# Fitting an antibody to a Brachyspira HMA domain

A cysteine sits in a loop just ahead of a helix, the first of the CxxC pair typical of heavy-metal-associated (HMA) domains. It marks our site on the target, an HMA domain-containing protein from Brachyspira.

Target sequence: MKNVTIKIKGMGCQNCVKAVTEELSALDGVSKVNVSLENACAEVEYDESKVSTDKMLDTIKELEYEPSL

The binder is an antibody Fv, starting as: VH: EVQLVESGGDLVKPGGSLKLSCAASGFTVSTGPMSWVRQTPDKRLEWVATILRSGSAKYYPDTVKGRFTISRDNAKNTLYLQMSSLKSEDTAMYYCTRREKINGEILKVRDYWGQGTSVTVSS VL: NIMMTQSPSSLAVSAGEKVTMNCKSSQSLYNSDYEKNYLAWYQQKPGQSPKLLIYWASDRESGVPDRFTGSGSGTDFTLTISSVQTEDLAVYYCHQNLDKIILTFGGGTKLEIK

Predicted complex (target, then binder):
Amino acid sequence: MKNVTIKIKGMGCQNCVKAVTEELSALDGVSKVNVSLENACAEVEYDESKVSTDKMLDTIKELEYEPSL
Amino acid sequence: EVQLVESGGDLVKPGGSLKLSCAASGFTVSTGPMSWVRQTPDKRLEWVATILRSGSAKYYPDTVKGRFTISRDNAKNTLYLQMSSLKSEDTAMYYCTRREKINGEILKVRDYWGQGTSVTVSS
Amino acid sequence: NIMMTQSPSSLAVSAGEKVTMNCKSSQSLYNSDYEKNYLAWYQQKPGQSPKLLIYWASDRESGVPDRFTGSGSGTDFTLTISSVQTEDLAVYYCHQNLDKIILTFGGGTKLEIK
């Protein structure tokens, strides 16, 4: 299990946080997701043999936010 | 070249069921959020369902929760709205919508709308 | 949820007149990361689907005439038509783009041409 912090630019509401949380949690290999509107980031615990950070970034981009590591 | 075509609207009695379809072209339905929005006879626009990219995250307002189910068939590139326990208040033109970047800019959004499909619920 | 309130609900004017319609949101639509207000205006002519007119509160979509002007910030927004044409007969809706899950719209302003 690895941990990553993904910076997220563009979240402006609580449903924004909910959407990011749900979409990251749905990825196979993601075990924990904590999204903070105040800190503009997602903290993700994951199995690197099942999911890549690039997949997490793509997931966030499809919600039209701007993620970075 | 994005196109959304709704179908399946009909006249039904209260308590009835109906399944609406939204055939998509020019994009893949599983790559981002999609929604159903209805327009009631008084011309108000009301959100009725959203499905996120994962396909398992689905959201509804309290007015339709438990009665409507949004879903999609990725092989047919089609979005659905299964409606049950229909009420006269559900009478509306139903649109499917897709939010998309305008001119390739990640921060612009525009909703693509189909032509709508008409649902009438009356005794 | 972000509630949207439009006024007036309807108005009728002669061609060439100026019209103004208003939209209020229950929370600020300003996104400080991008310095944009996530407010759009849609035009729906009789028998048609809604068509995007204004995005980011004040930017005209391609092909939209200069007579349409969006303004405002935060919670208060205005759509102005400087010289109404007969083809502008429509219902106009404001819509917030901040929430990616819940789509909310103003109640609409019906514009009629005398």

Every structure and outcome here is computed, and none has been measured. Binder residues are marked HC (heavy chain) or LC (light chain), numbered sequentially along each chain; unmarked residues are the target's. Each step edits the working design, the best so far, and is compared with it.

## Step 1

What does HC Y59L do to predicted affinity?

Result: Nothing meaningful. The CDR-H2 tyrosine rests against target K18, while the shorter leucine finds no lasting partner. A few contacts elsewhere also lapse, apparently at little cost. We keep tyrosine.

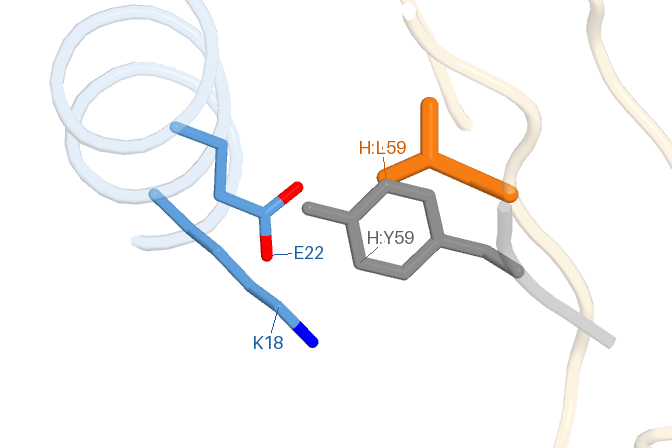
HC Y59L near K18 and E22, with the old side chain gray, the new one orange and target residues blue. Dashes in these pictures mark polar contacts in a single prediction; the discussion ignores those that don't recur across predictions.

## Step 2

Does LC Y34V compromise binding?

Result: No, predicted binding is intact. This CDR-L1 tyrosine lies against K9 and G10 and hydrogen-bonds to E66 and the K9 backbone. Valine keeps none of that, and LC D33 lets go of G10. The contacts don't explain why this is tolerated. Tyrosine stays.

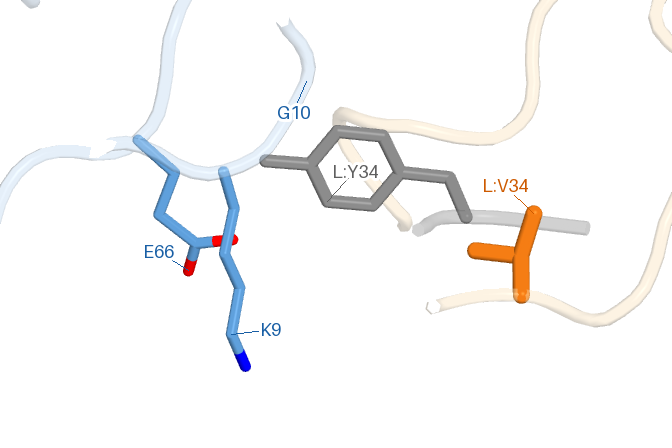
LC Y34V near target K9, G10 and E66.

## Step 3

Does HC S56N sacrifice binding strength?

Result: No, modelled strength is preserved. The CDR-H2 serine only grazes A26, and asparagine makes no consistent contact, suggesting a peripheral position. Serine stays.

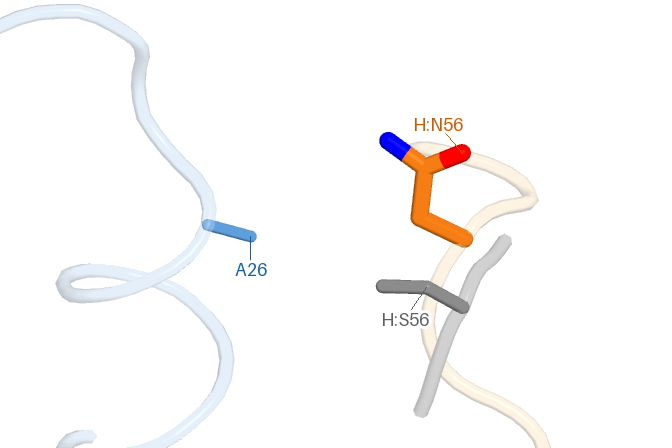
HC S56N near target A26.

## Step 4

Should we consider LC N31L a downgrade from the working design?

Result: No, a predicted upgrade, and we carry it forward. In CDR-L1, asparagine's hydrogen bond to the G10 backbone gives way to leucine packing on G10. Glycine leaves the backbone exposed, so a nonpolar group can lie close without paying to strip water from an amide side chain. That may outweigh the losses, which include hydrogen bonds from HC R53 to T59 and LC Y34 to K9.

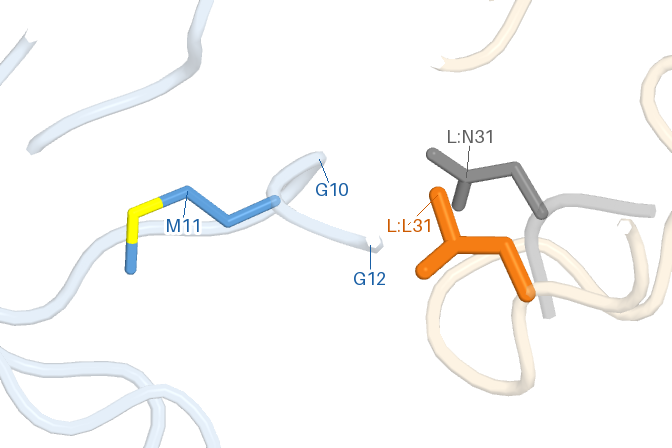
LC N31L beside target G10, M11 and G12.

## Step 5

Does the HC P33D variant bind more tightly than the working design?

Result: No, about as tightly, by prediction. Neither proline nor aspartate at this CDR-H1 position holds a contact with the target, so the added charge seems to go unused. Proline stays.

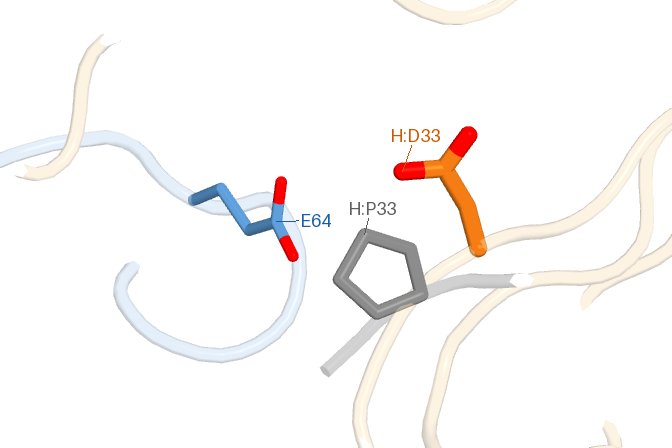
HC P33D near target E64.

## Step 6

What does LC Q27F do to binding?

Result: Nothing notable; computed binding holds steady. The CDR-L1 glutamine hydrogen-bonds to the G12 backbone, whereas phenylalanine leans on C13. The polar and nonpolar contacts appear to be an even trade, and we keep glutamine.

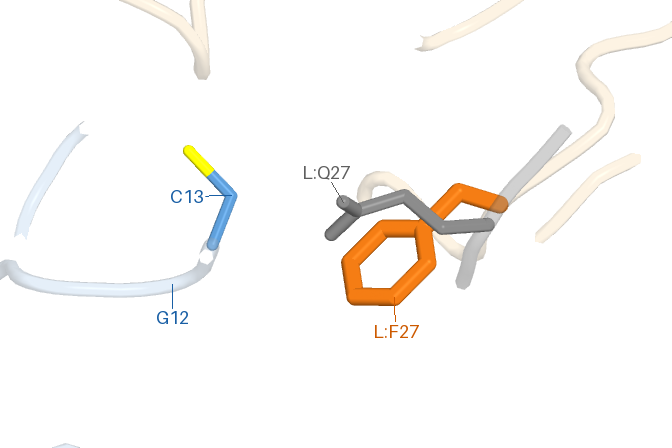
LC Q27F beside target G12 and C13.

## Step 7

What does HC Y59M do to affinity?

Result: Predicted affinity is essentially unchanged. In the current working design, the tyrosine no longer touches the target reliably, and flexible methionine doesn't either. As with leucine, removing the ring seems harmless. Tyrosine remains.

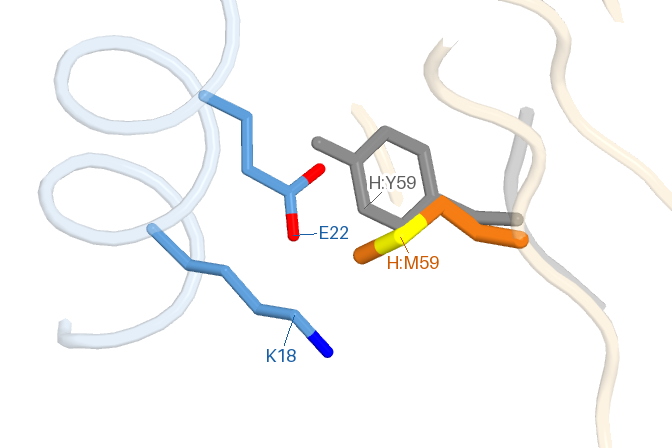
HC Y59M near target K18 and E22, with the old binder laid onto the new pose.

## Step 8

Does LC Y34T compromise binding?

Result: No, modelled binding holds. Threonine still touches K9 but gives up G10 and the E66 hydrogen bond. Meanwhile LC L31 reaches G12, and LC D33 gains a backbone hydrogen bond with K9. These might compensate, though valine was tolerated without them. We retain tyrosine.

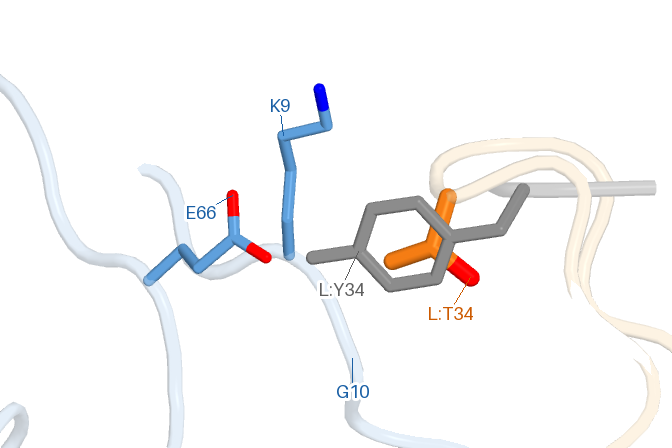
LC Y34T near target K9, G10 and E66.

## Step 9

Does HC G32V cost binding strength?

Result: No, predicted strength is maintained. The CDR-H1 glycine has no stable contact; valine brushes E64, and HC S54 gains a backbone hydrogen bond with E62. These additions seem too modest to matter, so glycine stays.

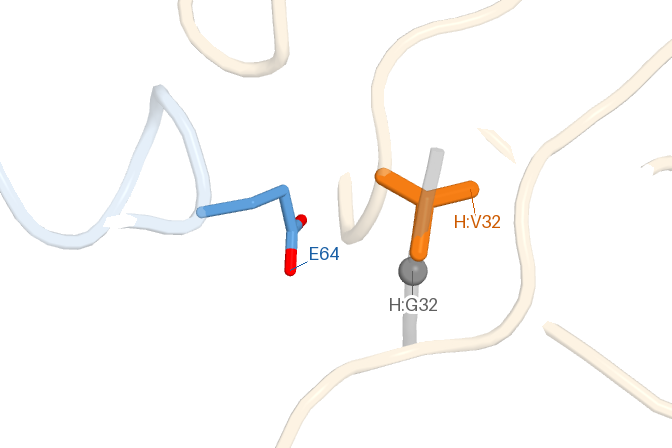
HC G32V near target E64.

## Step 10

Is LC K100Y a downgrade from the working design?

Result: No, essentially a lateral move in the predictions. This CDR-L3 lysine forms a salt bridge with E64 in the starting design, but here only lies against Y65. Tyrosine covers both E64 and Y65, suggesting the charge is dispensable. Lysine is kept.

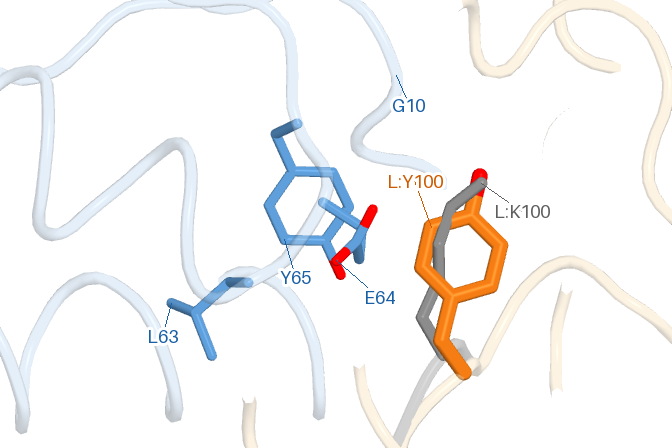
LC K100Y near target G10, L63, E64 and Y65.

## Step 11

With HC S54D, HC E105Q and LC L98Y together, does the antibody bind more tightly?

Result: No, it is predicted to bind less tightly, and we discard all three. In CDR-H2, a serine with no firm contact becomes an aspartate close to E23, pairing like charges. HC 105 in CDR-H3 skims E66 either way. In CDR-L3, tyrosine keeps leucine's G12 packing and adds C13 and a hydrogen bond to the G12 backbone, while LC Q27 loses its own bond there. Repulsion is a plausible cause, but no edit is isolated.

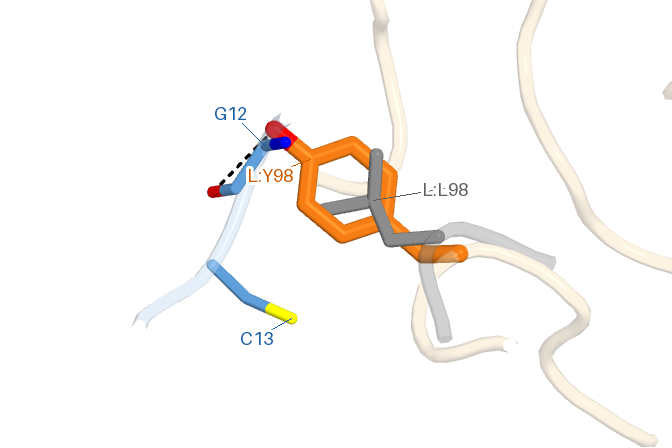
LC L98Y beside target G12 and C13.

## Step 12

What does HC P33M do to binding?

Result: It strengthens predicted binding and joins the working design. Where proline has no steady partner, methionine settles against L63 and E64. HC R53 and HC S54 also gain backbone hydrogen bonds with E62. A long, flexible, nonpolar chain probably reaches the leucine and the glutamate's carbon stem, which short, charged aspartate does not.

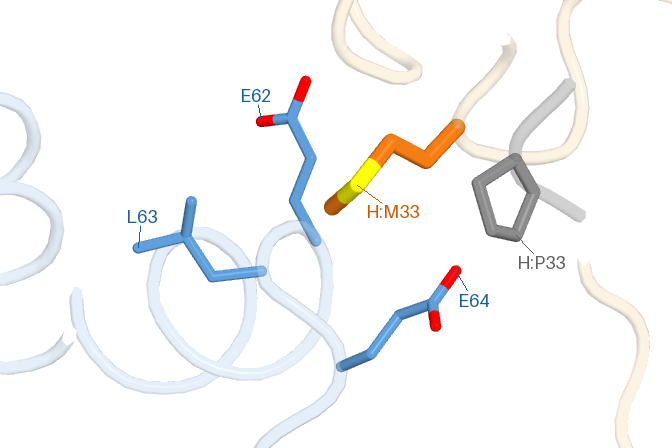
HC P33M beside target E62, L63 and E64.

## Step 13

What do HC R53G, HC K108Y and LC L98I together do to affinity?

Result: They raise predicted affinity, and all three carry forward. In CDR-H2, arginine's packing and backbone hydrogen bond with E62 dwindle to a light touch from glycine. HC 108 in CDR-H3 has no persistent contact before or after. Isoleucine at LC 98 extends leucine's packing from G12 to C13. Covering the cysteine may help, but the rejected tyrosine variant also reaches it, and we cannot credit any single edit.

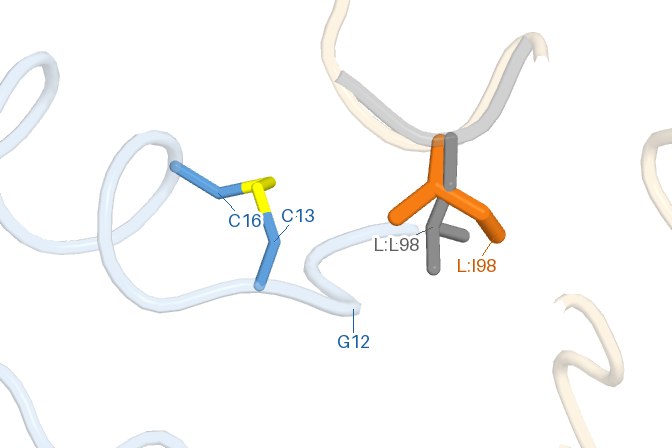
LC L98I near target G12, C13 and C16.

## Step 14

Does LC E61L compromise binding?

Result: No, computed binding is intact. This CDR-L2 position sits away from the target with either side chain, so removing its charge has little to act on. Glutamate stays.

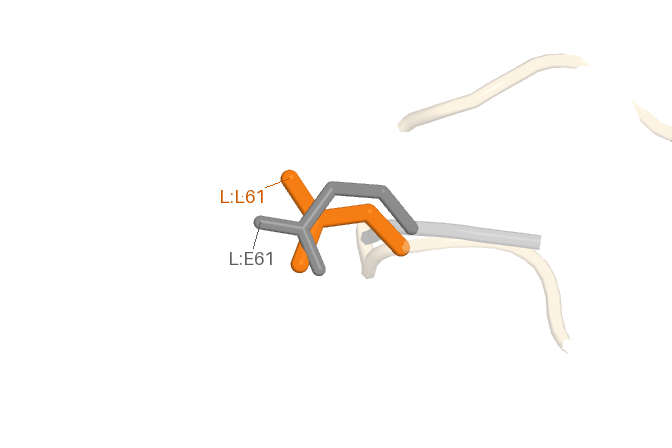
LC E61L, with no target residue close enough to be drawn.

## Step 15

Does HC M33W sacrifice binding strength?

Result: Yes, predicted strength falls, and we keep methionine. Tryptophan still packs against L63 and E64 and adds a hydrogen bond to the L63 backbone. But CDR-H2 rearranges: HC L52 and HC S54 lose contacts with E62, HC Y59 switches its hydrogen bond from E23 to E22, and HC S56 bonds to E23. The bulky, rigid ring probably disturbs a fit that methionine allows.

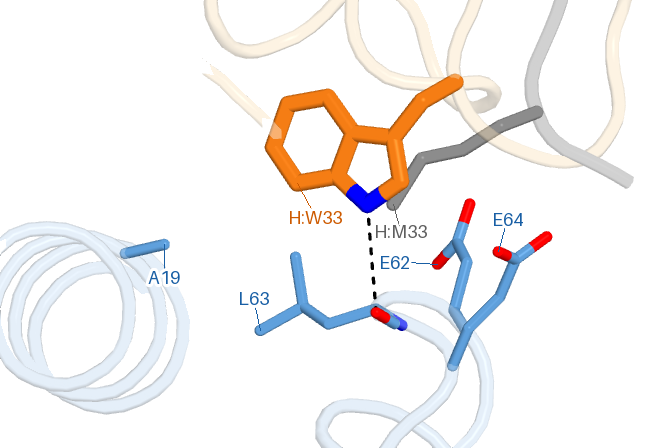
HC M33W near target A19, E62, L63 and E64.

## What this target wants

The best design combines HC P33M, HC R53G, HC K108Y, LC N31L and LC L98I. Its predicted binding is far better than the start's, and its interface is modelled with confidence.

Final sequence: VH: EVQLVESGGDLVKPGGSLKLSCAASGFTVSTGMMSWVRQTPDKRLEWVATILGSGSAKYYPDTVKGRFTISRDNAKNTLYLQMSSLKSEDTAMYYCTRREKINGEILYVRDYWGQGTSVTVSS VL: NIMMTQSPSSLAVSAGEKVTMNCKSSQSLYLSDYEKNYLAWYQQKPGQSPKLLIYWASDRESGVPDRFTGSGSGTDFTLTISSVQTEDLAVYYCHQNIDKIILTFGGGTKLEIK

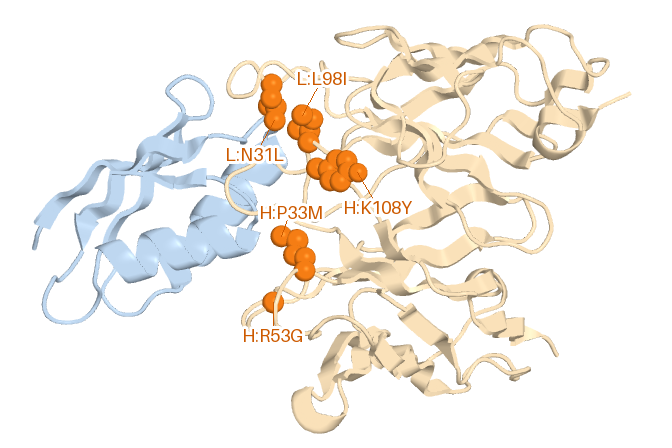
The whole final complex, target pale blue and binder pale orange, with side chains that differ from the start as orange spheres.

The predictions favor nonpolar cover on two patches. Along the target's G10–C13 loop, leucine at LC 31 lies on G10, and isoleucine at LC 98 lies on G12 and C13, though the latter's benefit is known only within a group of edits. At L63 and E64, they favor a flexible methionine at HC 33, with HC L52 and HC R99 packing on the same patch.

Polar contacts surround these patches: HC S54 with E62, HC Y59 with E23, LC Q27 and LC D33 with the loop backbone, LC Y34 with E66, and LC D99 with N15. Of these, HC 59, LC 27 and LC 34 tolerate the replacements tried, so a visible hydrogen bond need not be essential.

The predictions argue against tryptophan's bulk at HC 33 and, less certainly, against an acid at HC 54 facing E23. They favor close nonpolar fits that leave the neighboring loops' contacts in place.